Q: The target is an NTF2 fold domain-containing protein from Gammaproteobacteria: MEKIYESRIVDEFEGWDGDKTYELDNGSIWKLVSYKYQYRYKYRPKAVIYRNNGSYYLEVEGMGEALRVYRL

The starting antibody Fv, numbered sequentially along each chain, is: VH: EVQLVQSGAEVKKPGSSVKVSCKASGGTFSKYAISWVRQAPGQGLEWMGGIIPIFGETNYAQKFQGRVTITADESTSTAYMELSSLRSEDTAVYYCARGKSSSFAGFDSWGQGTLVTVSS VL: NFMLTQPHSVSESPGKTVTISCTRSSGEIEIFNVYWYQQRPGSAPTTVIYRTNERPSGVPDRFSGSIDSSSNSASLTISGLKTEDEADYYCQSVDDDTTERVFGGGTKLTVL

The two are predicted to dock like this:
Amino acid sequence: MEKIYESRIVDEFEGWDGDKTYELDNGSIWKLVSYKYQYRYKYRPKAVIYRNNGSYYLEVEGMGEALRVYRL
Amino acid sequence: EVQLVQSGAEVKKPGSSVKVSCKASGGTFSKYAISWVRQAPGQGLEWMGGIIPIFGETNYAQKFQGRVTITADESTSTAYMELSSLRSEDTAVYYCARGKSSSFAGFDSWGQGTLVTVSS
Amino acid sequence: NFMLTQPHSVSESPGKTVTISCTRSSGEIEIFNVYWYQQRPGSAPTTVIYRTNERPSGVPDRFSGSIDSSSNSASLTISGLKTEDEADYYCQSVDDDTTERVFGGGTKLTVL
């Protein structure tokens, strides 16, 4: 996996929710490819975008493994 | 819609400091990133830095590191930019600008600008 | 660091359409949003395009923004030009490495 950039989630992060979008400090907006729900409250946690074989993955500080996302 | 109102024009001598205020009204203040952007006469826009008031979290452009201090007062919904060791090249209009979130990525609200003239 | 390159000036007649380009020197422009600001002579900037192609409230629908990934550029398009559109236009994006905000050099739009 190649790290593309390192940023932070804008505003409140309430964990994984397949119906939500994730905005990063660099202005990009991402959405989970699969439906997943995992509540966890964080404010502006660190976030990393990885690229692997043409797919993007979002890692959020304290949330474990990076999840597959797509850009909006 | 937030409105950003800045303090009035100032004339300063080289080597002195200036502190410009930016009062926000009509919206939430504490969680929204406020940036300072300057424009020298006949020149383009240049980002200086910004603050997220609720935690006092600041980001400064490398060019201004060590000379600029950005602060915020949540009780008055006012951000401040102080620039020290002024030089003639610091003559510019200084704008505050704000986006829609804690992101510094972009702006949708701009103050009216504050002219700072540095002359001997 | 990266740069945003804009044409120095463009001109066009009232009623016509103009396109102002903004080319990013490094990093993929489609991943980083682009913002467009209008500055009329003697005035503060105002935002005409937010997040690449969104118009803030009050901005006429004759203003539009777009991305071209193949040239790594964004464009501001203004149709039905009016004399009040005469202004400087700046694009802006984010430098992820330094978290700095980068402006293009600006484009002076002259309406006949």
């Amino acid at each position: 996996m190649e790290k593309i950039y390192e940023s932070r989630i804008v505003d409140e992060f309430e964990g994984w929710d397949g119906d939500k979008t994730y905005e990063l400090d660099n202005g990009s907006i991402w959405k989970l490819v699969s439906y997943k729900y995992q509540y966890r409250y964080k404010y502006r946690p660190k976030a990393v975008i990885y690229r692997n074989n043409g797919s993007y993955y979002l890692e959020v500080e304290g949330m474990g493994e990076a999840l597959r996302v797509y850009r909006l | 819609e937030v409105q950003l109102v800045q303090s009035g024009a100032e004339v300063k001598k080289p080597g002195s400091s200036v502190k410009v205020s930016c009062k926000a009204s009509g919206g939430t203040f504490s969680k929204y990133a406020i940036s300072w952007v300057r424009q020298a006469p006949g020149q383009g826009l240049e980002w200086m830095g910004g603050i997220i008031p609720i935690f006092g979290e600041t980001n400064y452009a490398q060019k201004f590191q060590g000379r600029v201090t950005i602060t915020a007062d949540e009780s008055t919904s006012t951000a401040y930019m102080e620039l020290s060791s002024l030089r003639s090249e610091d003559t510019a209009v200084y704008y505050c600008a704000r986006g829609k979130s804690s992101s510094f990525a972009g702006f949708d609200s701009w103050g009216q600008g504050t002219l700072v003239t540095v002359s001997s | 660091n990266f740069m945003l390159t804009q044409p120095h000036s463009v001109s066009e007649s009232p009623g016509k359409t103009v396109t102002i380009s903004c080319t990013r020197s490094s990093g993929e422009i489609e991943i980083f949003n682009v913002y467009w600001y209008q500055q009329r002579p003697g005035s503060a900037p105002t935002t005409v395009i937010y997040r690449t192609n969104e118009r803030p409230s009050g901005v006429p629908d004759r203003f539009s923004g777009s991305i071209d990934s193949s040239s790594n550029s964004a464009s501001l398009t203004i149709s039905g030009l009016k004399t009040e559109d005469e202004a400087d236009y700046y694009c802006q994006s984010v430098d992820d490495d330094t978290t700095e905000r980068v402006f293009g050099g600006g484009t002076k739009l002259t309406v006949l």

A: Every structure and binding outcome here is a computational prediction, and none comes from an assay.

Q: Would heavy-chain Lys31Glu and Ile54Val with light-chain Asp96Tyr likely compromise the hold on the target?

A: Yes, the predicted hold weakens, so the starting design remains the parent, the one each round builds on. Neither version has a reliable placement on the target, so contacts cannot say why.

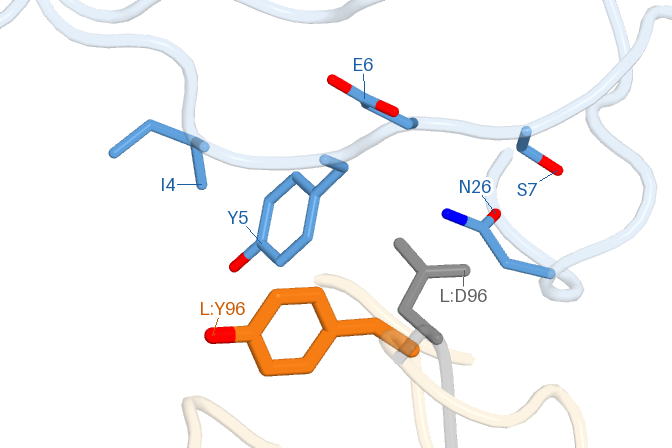
Light-chain Asp96Tyr, with the old side chain gray, the new one orange, and target Ile4, Tyr5 and Glu6 blue. Here and below, any dashes link polar atoms that lie close in one sampled model; the discussion ignores those that don't recur across predictions.

Q: Do heavy-chain Ser102Asn and light-chain Glu30Asp and Asp96Ser tend to improve or spoil binding?

A: They tend to spoil predicted binding. These polar swaps span CDR-H3, L1 and L3, and with the pose uncertain, none can be singled out.

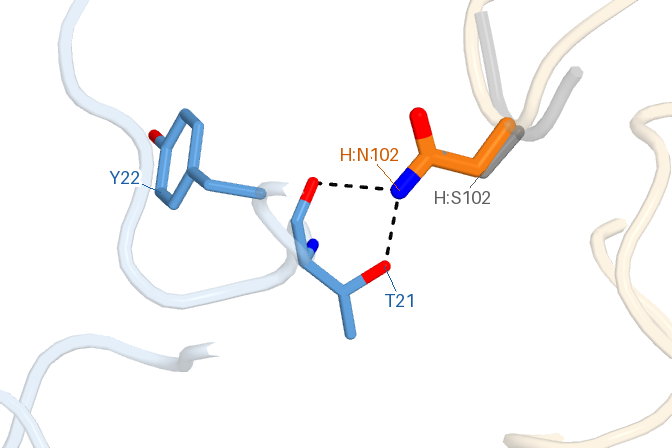
Heavy-chain Ser102Asn with target Thr21 and Tyr22, the old binder overlaid on the new pose.

Q: Can you tell me whether heavy-chain Ser103Lys with light-chain Asn33Ser and Arg51Met improves or worsens binding?

A: The set is predicted to worsen it. CDR-H3 gains a positive charge and CDR-L2 loses one, but no dependable interface emerges.

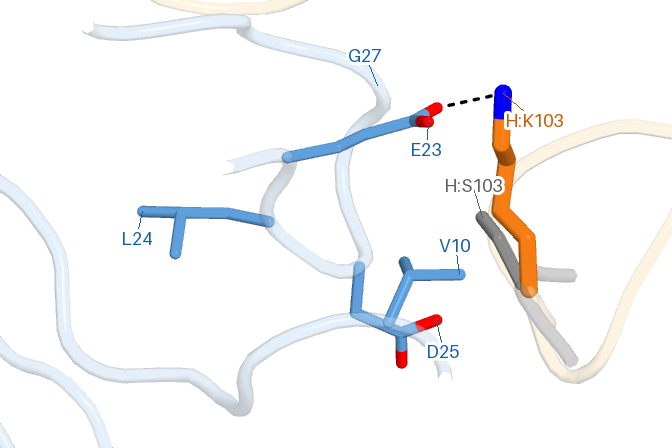
Heavy-chain Ser103Lys with target Val10, Glu23 and Asp25.

Q: What happens if I introduce light-chain Glu30Asp alone?

A: Predicted binding stays about the same, and the parent is kept. This CDR-L1 side chain shortens by one carbon and keeps its charge, while the pose remains unresolved.

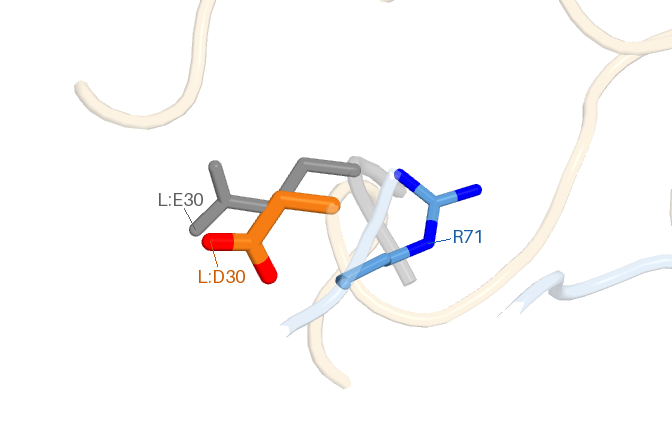
Light-chain Glu30Asp with target Arg71.

Q: Would heavy-chain Ser102Lys likely compromise the hold?

A: Yes, the computed hold loosens. A long, positive side chain replaces a small hydroxyl in CDR-H3, though there are no trustworthy contacts to explain the cost.

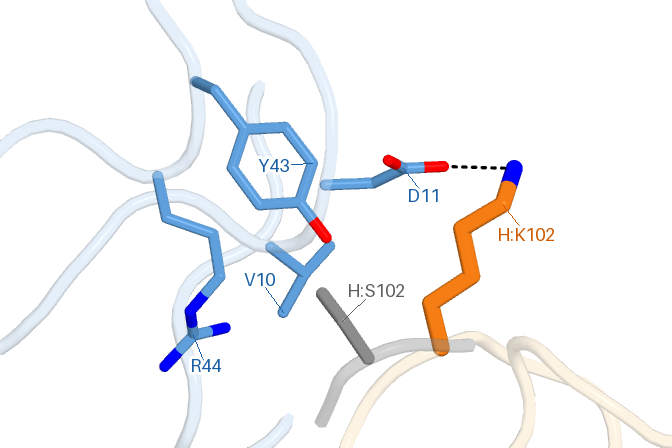
Heavy-chain Ser102Lys with target Asp11 and Arg44.

Q: Does heavy-chain Phe55Trp with light-chain Ile31Glu and Asp96Leu tend to improve or spoil binding?

A: It tends to spoil it in the predictions. CDR-H2 gets a larger ring, L1 gains an acid and L3 loses one, yet the antibody's placement stays unsettled.

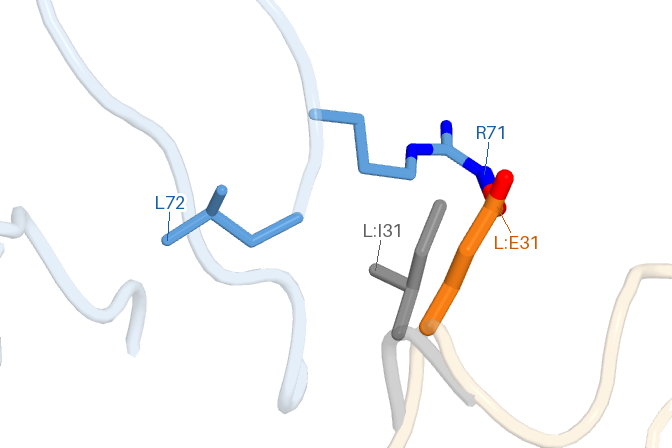
Light-chain Ile31Glu with target Arg71 and Leu72, the old binder overlaid on the new pose.

Q: Is binding better or worse with heavy-chain Ser101Gly and Ser102Arg plus light-chain Asp96Asn?

A: Worse, as modelled. Glycine adds flexibility to CDR-H3 and arginine adds bulk and charge, but the structure is too uncertain to blame any one change.

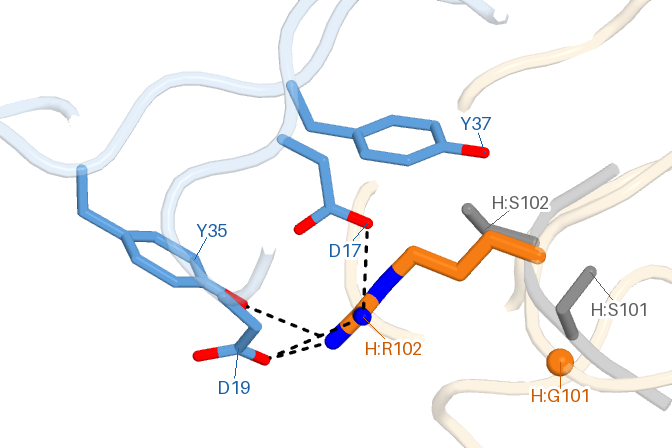
Heavy-chain Ser101Gly and Ser102Arg with target Asp17, Asp19, Tyr35 and Tyr37, the old binder overlaid on the new pose.

Q: Suppose I introduce heavy-chain Phe55Asn and Glu57Arg with light-chain Arg51Thr. What happens?

A: Predicted binding decreases. CDR-H2 loses an aromatic ring and reverses a charge, and CDR-L2 loses an arginine, still without a clear pose to interpret.

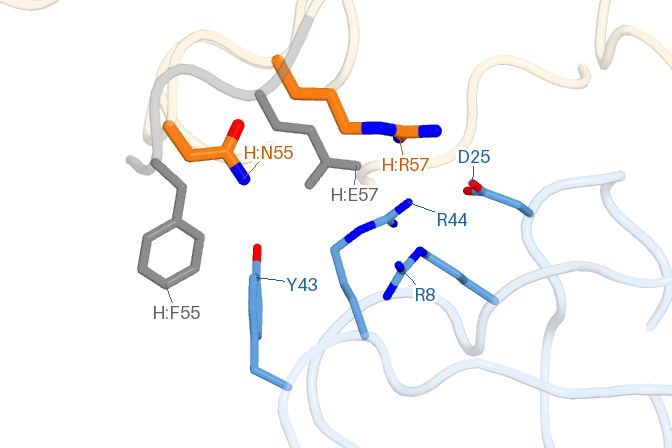
Heavy-chain Phe55Asn and Glu57Arg with target Tyr43 and Arg44.

Q: Would heavy-chain Ser101Lys likely compromise the hold?

A: Unlikely; the predicted hold tightens greatly, and this becomes the parent. The antibody now has a well-defined pose, with this CDR-H3 lysine lying against target Val10 and Asp11 and forming a salt bridge to target Glu23. Serine has neither the reach nor the charge for that bridge, which plausibly anchors the loop.

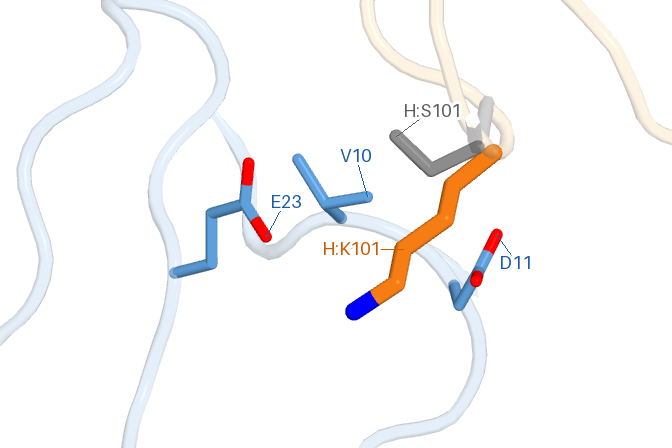
Heavy-chain Ser101Lys with target Val10, Asp11 and Glu23.

Q: Do heavy-chain Ile54Lys, Phe55Arg and Ser102Leu tend to improve or spoil binding?

A: They spoil predicted binding badly, and the pose becomes uncertain. In the parent, heavy-chain Ile54 and Phe55 rest against target Tyr43, while heavy-chain Ser102 hydrogen-bonds to target Asp11 and Arg44 through both backbone and side chain. Leucine lacks the hydroxyl, and two new positive charges near target Arg44 may also be unwelcome.

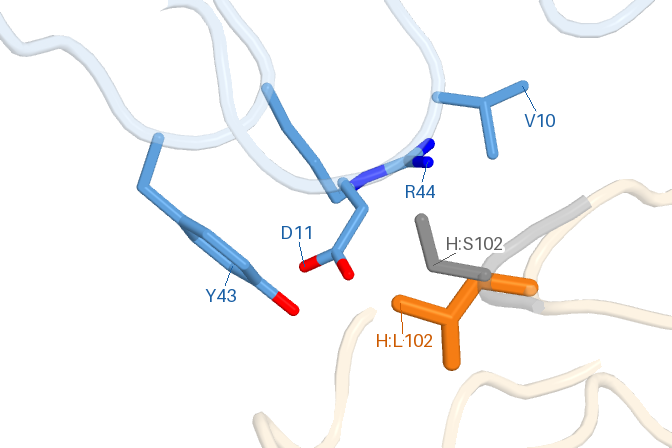
Heavy-chain Ser102Leu with target Asp11, Tyr43 and Arg44.

Q: Can you tell me whether heavy-chain Lys31Val with light-chain Ile31Val and Asp95Tyr improves or worsens binding?

A: It worsens predicted binding sharply, leaving no reliable pose. Valine cannot keep the salt bridge from heavy-chain Lys31 to target Glu12, and trimming light-chain Ile31 may loosen its fit against target Tyr56. Light-chain Asp95 has no consistent target contact, so any effect there could be indirect.

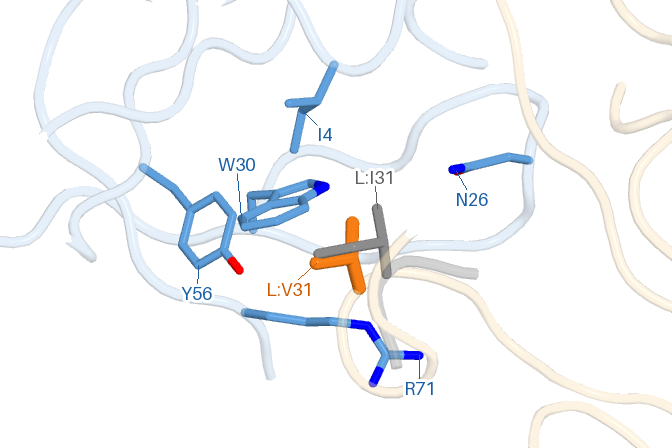
Light-chain Ile31Val with target Ile4, Tyr56 and Arg71.

Q: I'm planning light-chain Ile31Leu, Asn33Val and Asp96Ser. What happens to binding?

A: Computed binding increases greatly, and all three enter the parent. In CDR-L1, Leu31 keeps isoleucine's contacts with target Tyr56 and Arg71, adding packing against target Ile4 and a backbone hydrogen bond to target Tyr5. Light-chain Val33 gives up asparagine's hydrogen bonds to target Gly27 and Arg71 and sits against Gly27 and Ser28.

In CDR-L3, Ser96 pairs backbone to backbone with target Glu6, which aspartate only grazes, perhaps because the two acids repel. The closer fit along this target strand seems to outweigh the losses, including a hydrogen bond from heavy-chain Ser102 to target Arg44, but the credit belongs to the set.

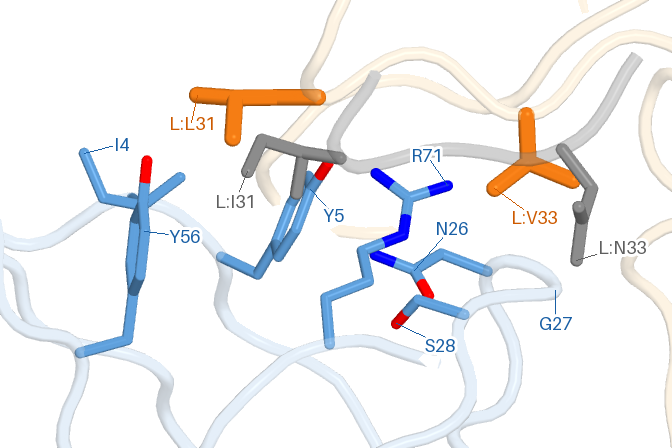
Light-chain Ile31Leu and Asn33Val with target Ile4, Tyr5, Gly27, Ser28 and Tyr56.

Q: Would light-chain Arg101Ser likely compromise the hold?

A: Yes, severely, according to the prediction. This CDR-L3 arginine forms a salt bridge with target Asp25 and hydrogen-bonds to its backbone, whereas serine makes no lasting contact. CDR-H3 contacts also shift, with heavy-chain Ser103 switching from the side chain of target Asp25 to its backbone, but that apparently cannot replace the charge pair.

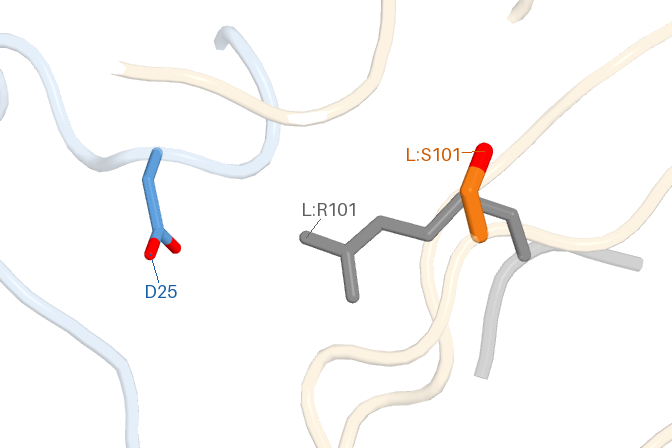
Light-chain Arg101Ser with target Asp25.

Q: Does heavy-chain Tyr32Gln with light-chain Glu28Asp and Thr98Asn tend to improve or spoil binding?

A: It tends to improve predicted binding, and the trio is carried forward. Light-chain Asn98 settles against target Ser7, where threonine only brushes target Glu6. Light-chain Asp28 keeps the salt bridge to target Arg51, and heavy-chain position 32 has no stable contact either way. The new CDR-L3 packing may help, though this round does not isolate it.

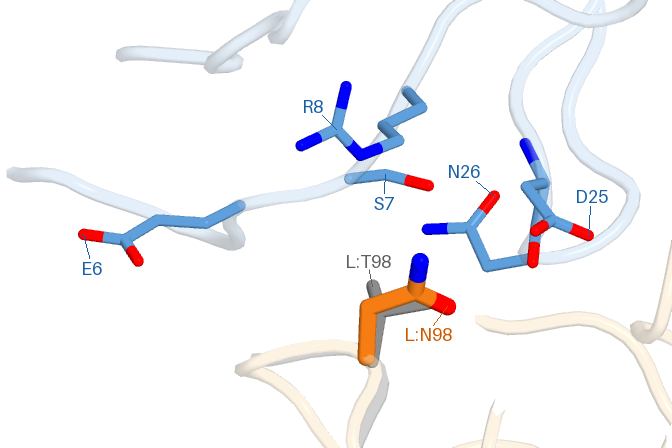
Light-chain Thr98Asn with target Glu6 and Ser7.

Q: Do light-chain Val94Pro, Ser96Asp and Asn98Thr improve or worsen binding?

A: They are predicted to worsen it greatly. The two reversions lose the backbone bond to target Glu6 and the packing against target Ser7. Proline still touches target Asn26 as valine does, but may strain CDR-L3. Heavy-chain Ala105 also loses its backbone bond to target Asp25.

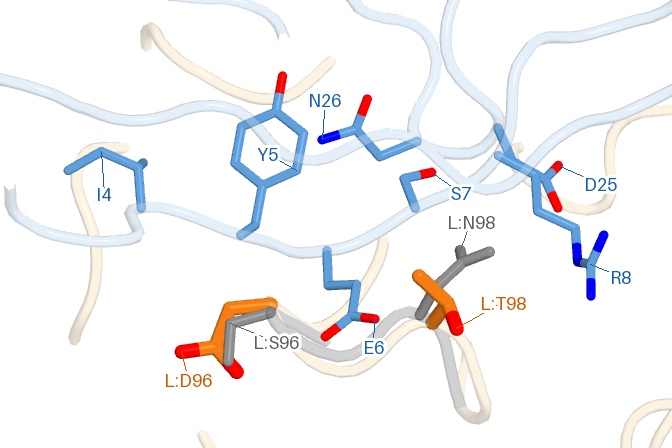
Light-chain Ser96Asp and Asn98Thr with target Tyr5, Glu6 and Ser7.

Q: What happens if I introduce heavy-chain Ile52Val?

A: Expected binding stays put, and the parent keeps isoleucine. The shorter CDR-H2 side chain only skims target Tyr43 and Arg44 instead of pressing against Arg44. Heavy-chain Ser102 and Phe104 gain contacts with that arginine, which may compensate.

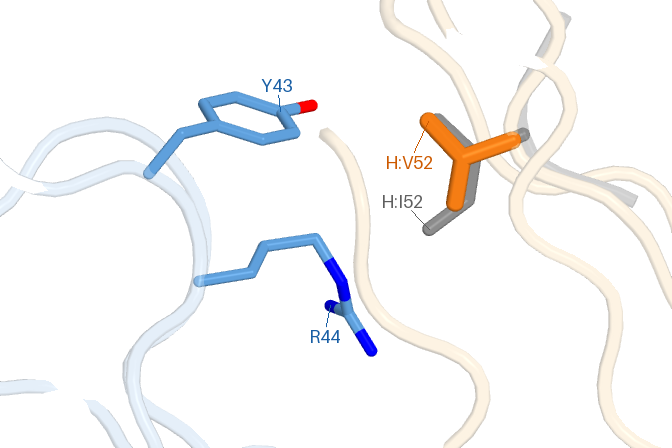
Heavy-chain Ile52Val with target Tyr43 and Arg44.

Q: Would heavy-chain Lys31His with light-chain Arg51Gln and Asn98Arg likely compromise the hold?

A: Yes, the modelled hold is far weaker. Light-chain Gln51 bonds to the backbone of target Gly27 but loses arginine's salt bridge to target Glu23 and its packing against Gly27 and Ile29. Light-chain Arg98 leaves target Ser7 for a salt bridge with target Asp25, which brings it near the like charges of target Arg8 and Arg44.

Heavy-chain His31 gains a hydrogen bond and packing with target Tyr43, where the parent's lysine scarcely reaches target Asp11 and Glu12. The lost bridge and crowded positive charges probably outweigh the gains.

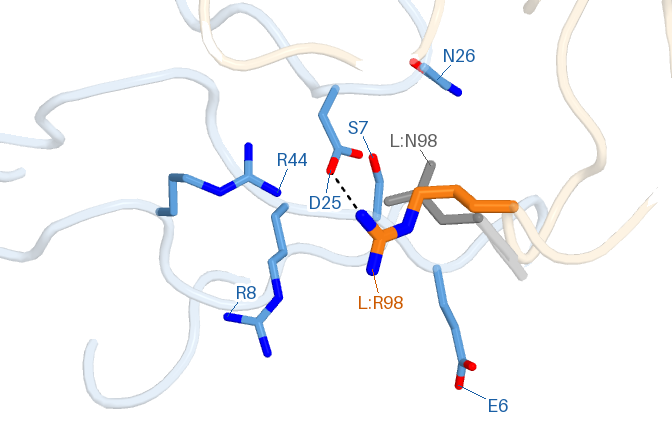
Light-chain Asn98Arg with target Arg8, Asp25 and Arg44.

Q: Which design comes out best overall?

A: The current parent, predicted to bind far better than the start. It carries heavy-chain Tyr32Gln and Ser101Lys with light-chain Glu28Asp, Ile31Leu, Asn33Val, Asp96Ser and Thr98Asn.

Its sequence is: VH: EVQLVQSGAEVKKPGSSVKVSCKASGGTFSKQAISWVRQAPGQGLEWMGGIIPIFGETNYAQKFQGRVTITADESTSTAYMELSSLRSEDTAVYYCARGKKSSFAGFDSWGQGTLVTVSS VL: NFMLTQPHSVSESPGKTVTISCTRSSGDIELFVVYWYQQRPGSAPTTVIYRTNERPSGVPDRFSGSIDSSSNSASLTISGLKTEDEADYYCQSVDSDNTERVFGGGTKLTVL

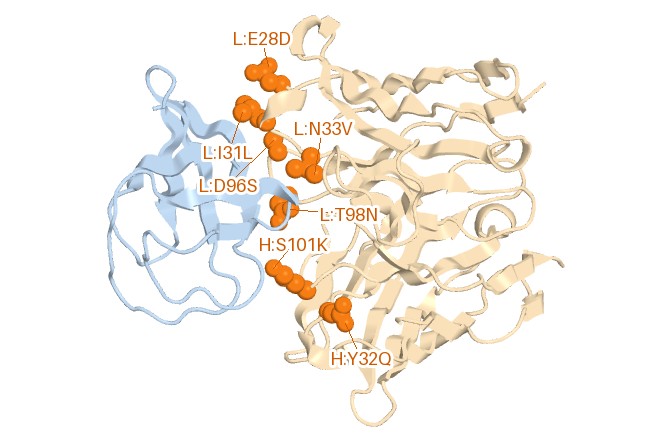
The whole final complex, target pale blue and binder pale orange, with side chains that differ from the start as orange spheres.

Q: What does this target want from a binder?

A: The predictions favor long, positive side chains at its acids: heavy-chain Lys101 and light-chain Arg51 at target Glu23, and light-chain Arg101 at target Asp25. Single changes support both residues numbered 101. Acids suit the target's arginines, with heavy-chain Glu57 at target Arg44 and light-chain Asp28 at target Arg51.

They also favor small hydrogen-bonding residues where loops approach closely: heavy-chain Ser102 and Ser103 at target Asp11 and Asp25, and light-chain Ser96 at target Glu6, with light-chain Asn98 beside target Ser7. Hydrophobic packing comes from heavy-chain Phe55 on target Tyr43, and light-chain Leu31 and Phe32 around target Ile4, Tyr5 and Tyr56.

They disfavor breaking the bridges to target Glu23 and Asp25, enlarging heavy-chain Ser102, placing an acid beside target Glu6, or adding positive charge near target Arg8 and Arg44, although most of these cautions are inferred from grouped changes.